# A nanobody against the UPF0310 protein SAMN04488554_3672

An arginine stands out from a helix on this target, offering a positive charge among small alanines and aromatic rings. The target is the UPF0310 protein SAMN04488554_3672 from Actinomycetota, and the binder is a nanobody. Every structure and outcome here is a computed prediction about their interface, not a measurement.

Target sequence: MTYWVNTVCLDHARVGVREGIVQADHGKPDRLRRLARGDGIVLYSPRTSMRSGTPVQEFTALGHVTDEECYQVQLTATFHPWRRHVNWYRVDPAPVAGLRDRLSFVPEGRSWGMPFRRGLLTIPAADFATIARAMNSSPAMGWAARCRPNELEPRRSSGRRRTVRS

Starting nanobody: EVQLAESGGGLVEPGGSLRLSCAASGRIFSIFEMGWGRQAPGKQRELVATITSDGSTEYVDSVKGRFTISRDNAKNTVYLQMNSLKPEDTAVYYCNALYVTDDGRLKYSWGQGTQVTVSS

Predicted structure:
Amino acid sequence: MTYWVNTVCLDHARVGVREGIVQADHGKPDRLRRLARGDGIVLYSPRTSMRSGTPVQEFTALGHVTDEECYQVQLTATFHPWRRHVNWYRVDPAPVAGLRDRLSFVPEGRSWGMPFRRGLLTIPAADFATIARAMNSSPAMGWAARCRPNELEPRRSSGRRRTVRS
Amino acid sequence: EVQLAESGGGLVEPGGSLRLSCAASGRIFSIFEMGWGRQAPGKQRELVATITSDGSTEYVDSVKGRFTISRDNAKNTVYLQMNSLKPEDTAVYYCNALYVTDDGRLKYSWGQGTQVTVSS
Repeated sequence: MTYWVNTVCLDHARVGVREGIVQADHGKPDRLRRLARGDGIVLYSPRTSMRSGTPVQEFTALGHVTDEECYQVQLTATFHPWRRHVNWYRVDPAPVAGLRDRLSFVPEGRSWGMPFRRGLLTIPAADFATIARAMNSSPAMGWAARCRPNELEPRRSSGRRRTVRS
Repeated sequence: EVQLAESGGGLVEPGGSLRLSCAASGRIFSIFEMGWGRQAPGKQRELVATITSDGSTEYVDSVKGRFTISRDNAKNTVYLQMNSLKPEDTAVYYCNALYVTDDGRLKYSWGQGTQVTVSS
């Protein structure tokens, strides 16, 4: 199982969640073919819309890919995007600002946004779990499951990498 | 409902070993991460070890080199091999899991715990 981040504006993320799908590269299939059934996917939304709009800077959807192959739809006479089916979970959005120092794929400093400009990329399973945990933010009495483990985890050593012993 | 069932706790002498097990059962679609926390008397619960679905592990410094976490994905079971046990390892040990249910709900849950006592 591979884990992915897809950068998409909030307006498009909402469409994707409503329709149970993901698109990339203005509807082209090549990157979508890299997704395997069962892969985890999280959407990051930098802004509300593509060209204009206001900043969001949140992880806005979380799910897994449910199909084996891309499929194509006709949305207009001239736009025939390729899609994958995704089962989007019931989650809350999570601001990146509270997480970026805990994510190994996000660099420190002013360049922190650089990985997200790739559009669709793989991330470590530990980073996906960190994002997913933060998006599970609203249970009324789940504070111990949500807050204590995150607050009790060791501080990230040098550059946010976690020490792993296999 | 999803259940986390710990086992393997007990009384052991300093320098001894124990192996904890925790099985997750119920309507689980996928488990992203499993792990162990512990709570000593009068202290707050602390995370001890975690393992992701791809087998990546992380440990708190006080147990590195002594404890080993592993998982059997086919059984939705996590293990904690605890070696070179010390009196300060005395605590209730709790299993945890970050998972999604068959109906698409993301959850982070803790088990009921198993007592580990290290004393001479």

Residues are numbered sequentially along each chain, without an antibody numbering scheme.

That arginine is the target's Arg133, and at the start it forms a salt bridge with the binder's Glu33 in CDR1. Nearby, the binder's Phe32 lies against target Tyr3, Tyr89 and Phe128. CDR2 meets target Tyr3, Ala125 and Ala126, while Leu106 in CDR3 sits among target Leu62, Val91, Ala132 and Asn136. Each step mutates the baseline, the best design so far, and is compared with it.

## Phe29Ile

What happens when a CDR1 ring becomes a branched aliphatic side chain? Phe29Ile ranks higher and becomes the baseline. The phenylalanine rested on target His64, whereas isoleucine only grazes His64 and Asn87. The pose shifts, bringing the binder's framework Leu47 against target Met141, Gly142 and Trp143 and taking its Tyr108 off Arg133. The benefit may lie in this reseating.

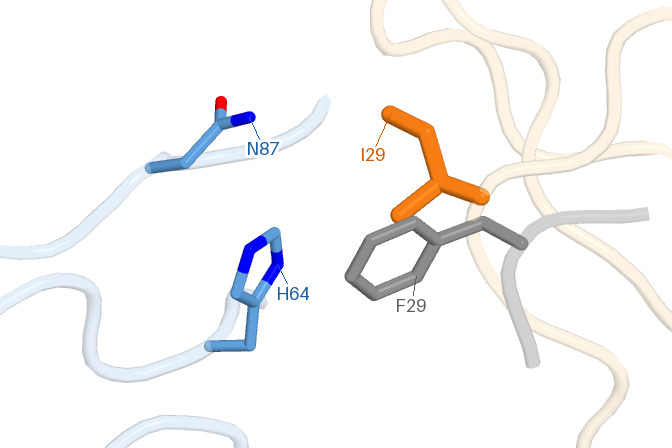
Phe29Ile beside target His64 and Asn87, with the old side chain gray, the new one orange and target residues blue. Throughout, dashed lines are the polar contacts of just the one model drawn; the text goes by what most predictions agree on, which may be fewer bonds.

## Ile29Gln + Tyr59Leu

How about an amide in CDR1 and a leucine in CDR2? With Ile29Gln + Tyr59Leu, the design ranks lower. Gln29 merely brushes target His64, Asn87 and Tyr89, and Leu59 loses the tyrosine's faint touch on Trp143. The binder moves, gaining backbone hydrogen bonds from Leu106 to target Arg90 and Ser137, but its Leu47 leaves Met141 and Gly142. Neither mutation can be blamed alone.

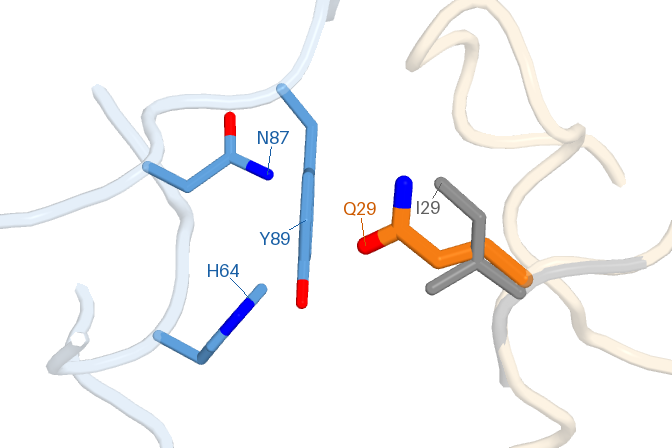
Ile29Gln near target His64, Asn87 and Tyr89, with the old binder laid onto the new pose.

## Ile29Thr + Glu33Ser

Do small hydroxyl side chains suit CDR1? Ile29Thr + Glu33Ser ranks lower. Thr29 has no steady partner, and Ser33 is too short to keep the glutamate's packing on target Ala129 and lacks the charge for its salt bridge with Arg133. The binder's framework also slips off target Met141 and Gly142, so several losses could contribute.

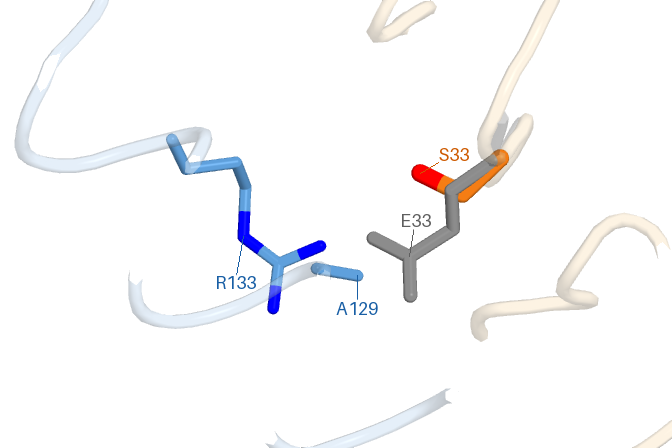
Glu33Ser near target Ala129 and Arg133, with the old binder laid onto the new pose.

## Thr52Ile + Asp54Tyr

What does greasier bulk do in CDR2? Thr52Ile + Asp54Tyr ranks far lower. Ile52 keeps the threonine's contact with target Ala125 but not Ala126. Tyr54 leaves Ala125 to lie against target Met1 and Tyr3, hydrogen bonding to the Met1 backbone. Meanwhile the binder's Leu47 loses target Gly142 and Trp143, suggesting that the new contacts come at the price of the overall fit.

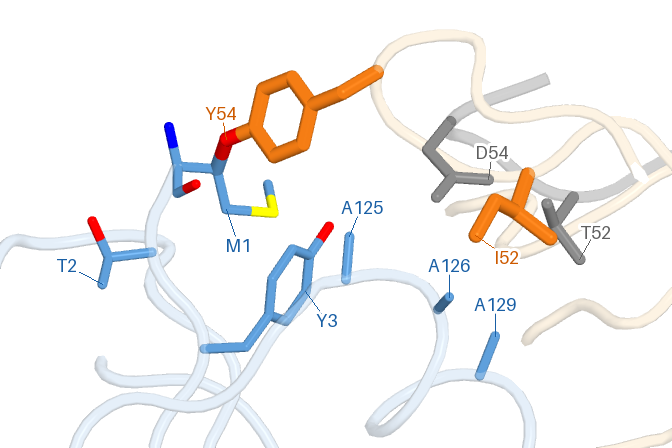
Thr52Ile + Asp54Tyr among target Met1, Tyr3, Ala125 and Ala126.

## Asp103Glu + Leu106Ala

Suppose CDR3 gets a longer acid and a shorter hydrophobic side chain? Asp103Glu + Leu106Ala ranks far lower, and the binder can no longer be placed reliably. Asp103 had no steady contact, while Leu106 nestled among target Leu62, Val91, Ala132 and Asn136. Emptying that pocket is the likelier cause, though this step cannot separate the mutations.

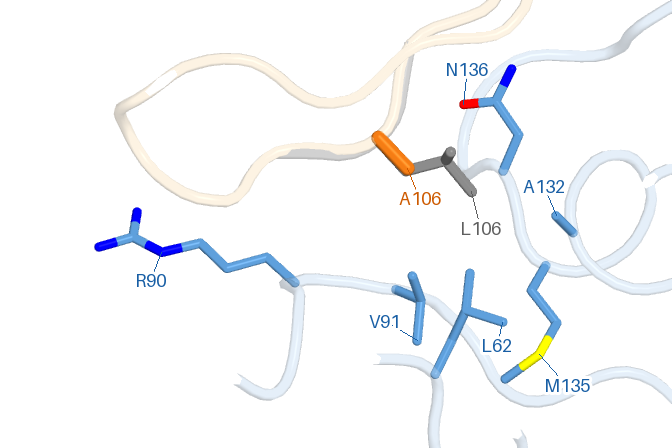
Leu106Ala near target Leu62, Val91, Ala132 and Asn136, with the variant laid onto the earlier pose.

## Tyr59Arg

Does a positive charge at the end of CDR2 matter? Tyr59Arg ranks about level, so the baseline stays. Arginine skims target Trp143 just as tyrosine did, and so marginal a contact probably makes little demand on the side chain.

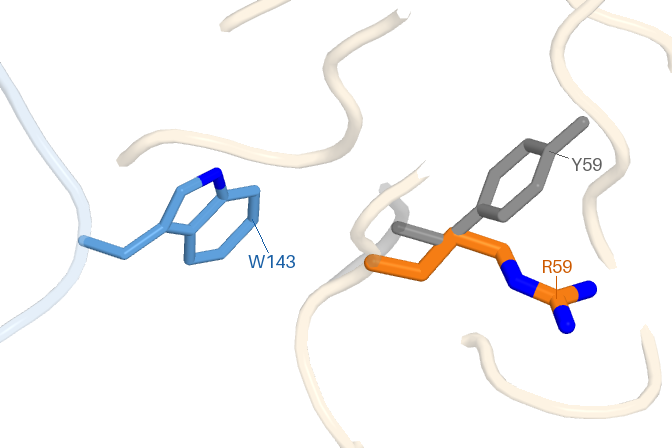
Tyr59Arg beside target Trp143.

## Phe32His

Can one ring stand in for another in CDR1? Phe32His ranks far lower, with no dependable placement of the binder. Phenylalanine lay against target Tyr89 and Phe128, and the more polar histidine is presumably a poor match for that hydrophobic surface.

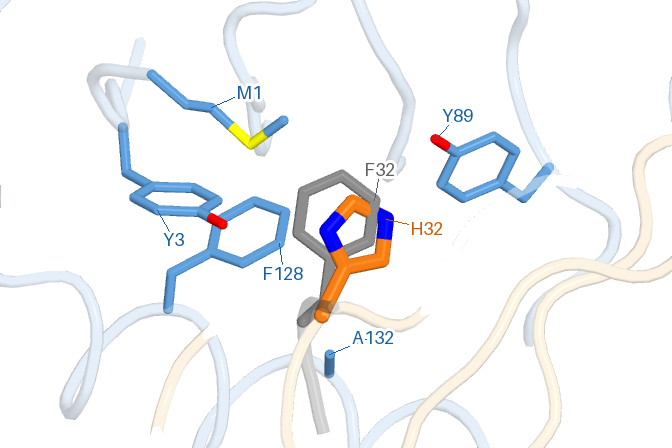
Phe32His near target Tyr3, Tyr89 and Phe128.

## Phe32Ile + Ser53Ala

And aliphatic side chains in both CDR1 and CDR2? Phe32Ile + Ser53Ala ranks higher, and both mutations enter the baseline. Ile32 keeps the contact with target Phe128 while giving up Tyr89. Ala53 trades the serine's hydrogen bond to target Tyr3 for packing against Met1.

As the binder shifts, its Asp54 settles against Tyr3 and hydrogen bonds to it through the backbone, its Glu58 reaches Ala126, and its framework leaves Met141 and Gly142. The smaller side chains may let CDR2 sit more snugly against the target's N-terminus.

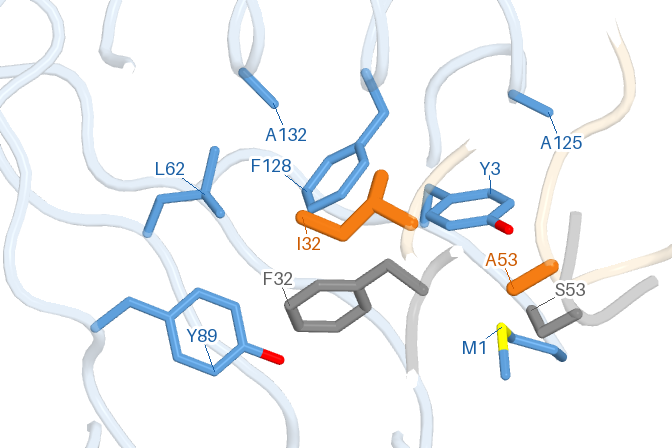
Phe32Ile + Ser53Ala among target Met1, Tyr3, Tyr89 and Phe128.

## Arg105Trp

What if a CDR3 charge gives way to a large ring? Arg105Trp leaves the ranking essentially unchanged and is not kept. Tryptophan preserves the packing on target Arg90, removes the nearby like charge and also touches Ser137. The binder's Lys107 gains a hydrogen bond to Ser137 while its Leu106 loses one, so gains and losses may cancel.

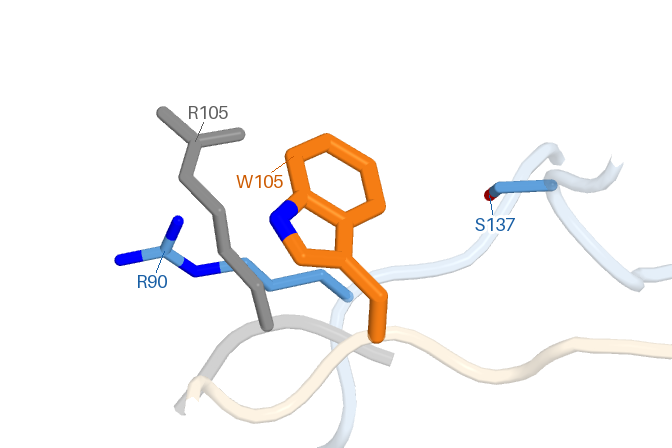
Arg105Trp beside target Arg90 and Ser137.

## Leu106Ser

How does a small polar side chain fare at this CDR3 position? Leu106Ser ranks far lower. In the baseline, leucine fits against target Val91, Ala132, Met135 and Asn136, with its backbone hydrogen bonded to the backbones of Arg90 and Ser137. Serine loses those bonds and only grazes Arg90, Val91 and Asn136. The leucine side chain apparently holds the loop where its backbone can pair with the target.

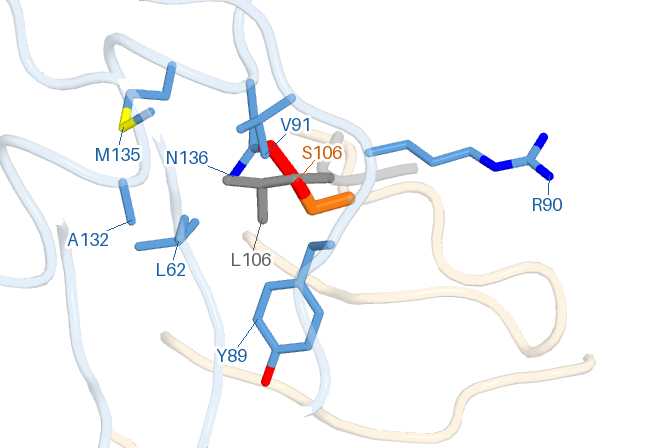
Leu106Ser among target Arg90, Val91, Ala132, Met135 and Asn136.

## Asp54Ile

Should the aspartate in CDR2 be hydrophobic instead? The design ranks lower with Asp54Ile. Isoleucine still meets target Met1 and Tyr3 and adds Ala125, but the backbone hydrogen bond to Tyr3 disappears, and the binder's Ala53 and Glu58 lose their packing. Aspartate may support a loop shape that bulkier residues disturb, which would also fit the earlier tyrosine variant.

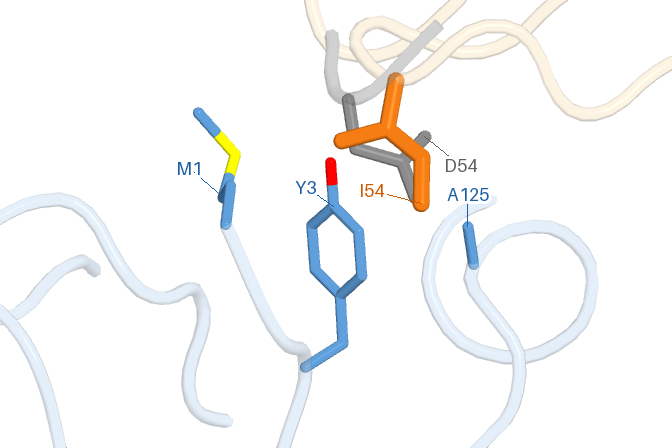
Asp54Ile beside target Met1, Tyr3 and Ala125.

## Leu106Tyr

What about an aromatic ring in place of the CDR3 leucine? Leu106Tyr ranks far lower, and the prediction settles on no trustworthy pose. The pocket that leucine occupied, lined by target Val91, Ala132, Met135 and Asn136, probably cannot take a long, rigid ring. Together with alanine and serine, this points to a narrow size preference.

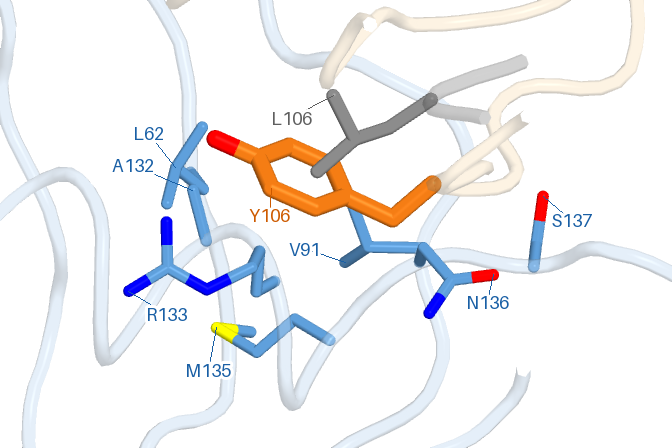
Leu106Tyr near target Val91, Ala132, Met135 and Asn136, with the variant laid onto the earlier pose.

## Ile32Phe

What happens if phenylalanine returns to CDR1 while Ala53 stays? Ile32Phe ranks far lower. The ring touches target Tyr89 as well as Phe128, but the binder shifts, pulling its Ala53 off Met1 and its Asp54 off Tyr3. This isolates the value of isoleucine alongside Ala53, and suggests that its size lets CDR2 seat properly.

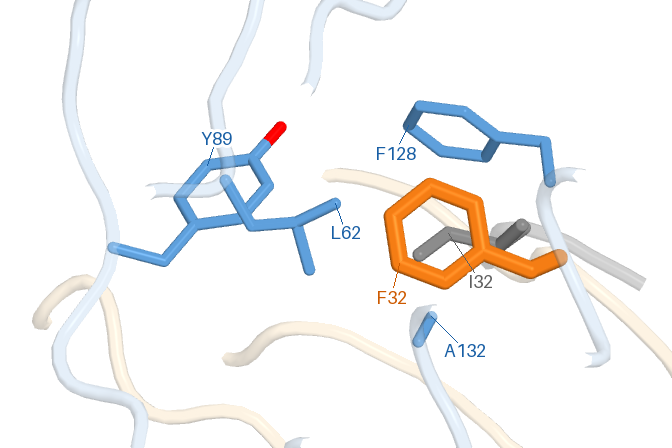
Ile32Phe among target Leu62, Tyr89, Phe128 and Ala132.

## Thr50Phe + Ser56Met

How does CDR2 respond to larger side chains on its flanks? Thr50Phe + Ser56Met ranks far lower. Thr50 had no steady contact, whereas Phe50 reaches target Ala126 and Trp143. Met56, like the serine, only skims Ala125, and now also Ala126. The binder's Asp54 and Leu106 lose backbone hydrogen bonds to target Tyr3 and Ser137 respectively, so the combined bulk may lever it out of position.

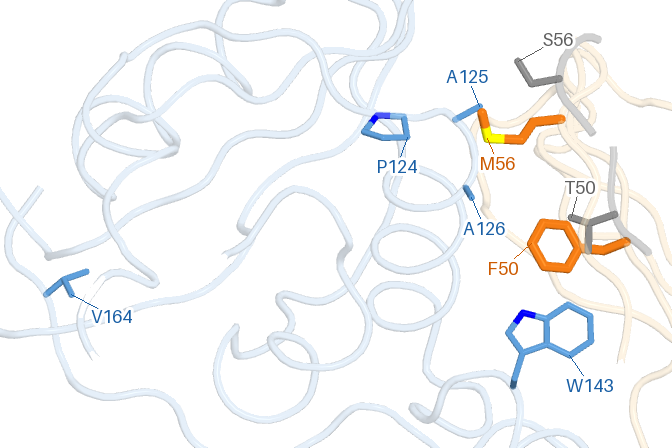
Thr50Phe + Ser56Met near target Ala125, Ala126 and Trp143.

## Glu33Ala + Gly104Asn

What comes of removing an acid from CDR1 and adding an amide to CDR3? Glu33Ala + Gly104Asn ranks higher, and the pair joins the baseline. Ala33 gives up the salt bridge with target Arg133, which instead hydrogen bonds to the binder's Thr50. Asn104 keeps the glycine's backbone pairing with target Arg90, lies against Tyr89, and hydrogen bonds to Asn87 and the Trp88 backbone.

An amide can both donate and accept hydrogen bonds, which suits this polar strand edge. That plausibly explains the gain, although neither mutation is tested alone.

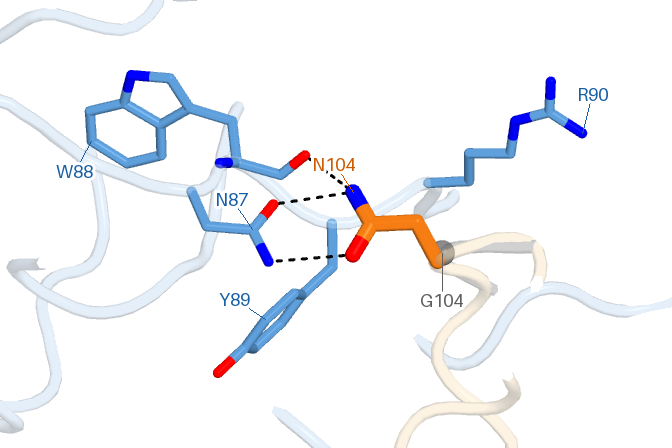
Gly104Asn beside target Asn87, Trp88, Tyr89 and Arg90.

## Ser56Tyr

Does a tyrosine suit this CDR2 serine's position? Ser56Tyr ranks lower. The ring turns a light touch on target Ala125 into real packing, but the binder's Ala53 loses Met1, and its Asp54 now bonds to Tyr3 through the side chain rather than the backbone. Once more, added bulk seems to unsettle CDR2.

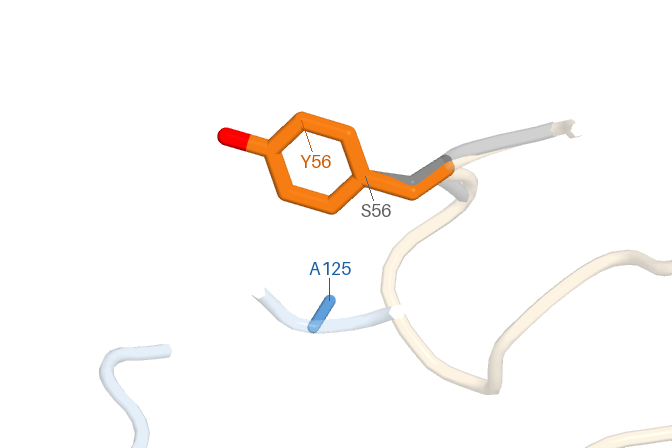
Ser56Tyr beside target Ala125, with the old binder laid onto the new pose.

## Asn104Leu + Leu106Asn

Can the amide and the leucine in CDR3 trade places? Asn104Leu + Leu106Asn ranks far lower. Leu104 keeps only the backbone pairing with target Arg90, losing Asn87, Trp88 and Tyr89. Asn106 retains its backbone bonds, touches target Leu62 and Val91, and hydrogen bonds to the backbones of Ala132 and Met135 where leucine packed. Each side chain probably now faces the chemistry suited to the other, though their separate costs are unknown.

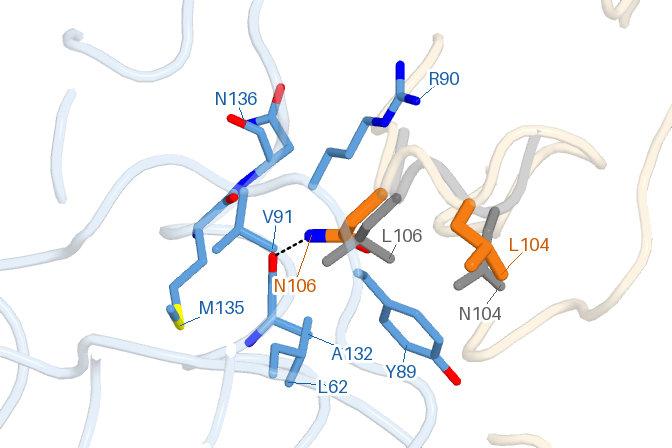
Asn104Leu + Leu106Asn among target Tyr89, Arg90, Val91, Ala132 and Met135, with the old binder laid onto the new pose.

## What this target wants

The best design carries Phe29Ile + Phe32Ile + Glu33Ala + Ser53Ala + Gly104Asn. It ranks far higher than the start, and its interface is predicted with confidence.

Final nanobody: EVQLAESGGGLVEPGGSLRLSCAASGRIISIIAMGWGRQAPGKQRELVATITADGSTEYVDSVKGRFTISRDNAKNTVYLQMNSLKPEDTAVYYCNALYVTDDNRLKYSWGQGTQVTVSS

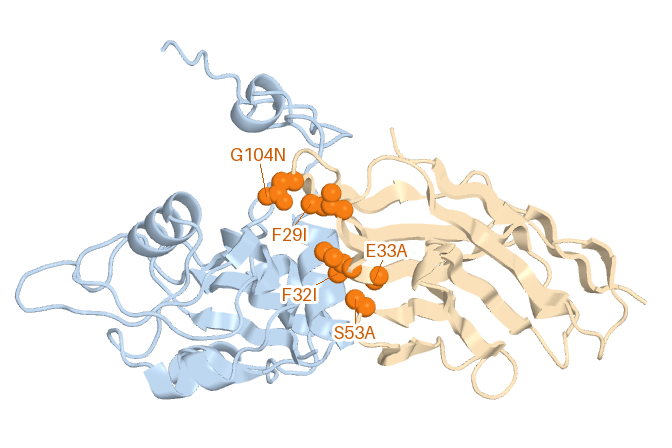
The whole final complex, with the target pale blue, the binder pale orange and side chains that differ from the start as orange spheres.

In CDR3, the predictions favor leucine at 106, set against target Val91, Ala132, Met135 and Asn136 with its backbone paired to Arg90 and Ser137. At 104 they favor a hydrogen-bonding amide facing the target's Asn87 and Trp88, on evidence from paired mutations. The binder's Leu98, Val100 and Tyr108 supply surrounding packing, though they go untested.

In CDR1, they favor isoleucine at 32, which in the final design meets both target Tyr89 and Phe128, and isoleucine over phenylalanine at 29. The salt bridge to target Arg133 appears dispensable when Asn104 is present and the binder's Thr50 supplies a hydrogen bond. In CDR2, they favor compact residues, with Ala53 and Asp54 against target Met1 and Tyr3. Binder positions 59 and 105 each tolerate a very different side chain.

The changes to avoid, by these predictions, are smaller, polar or aromatic replacements for Leu106, histidine at 32 or phenylalanine there alongside Ala53, and extra CDR2 bulk that gains a local contact while displacing the rest of the interface.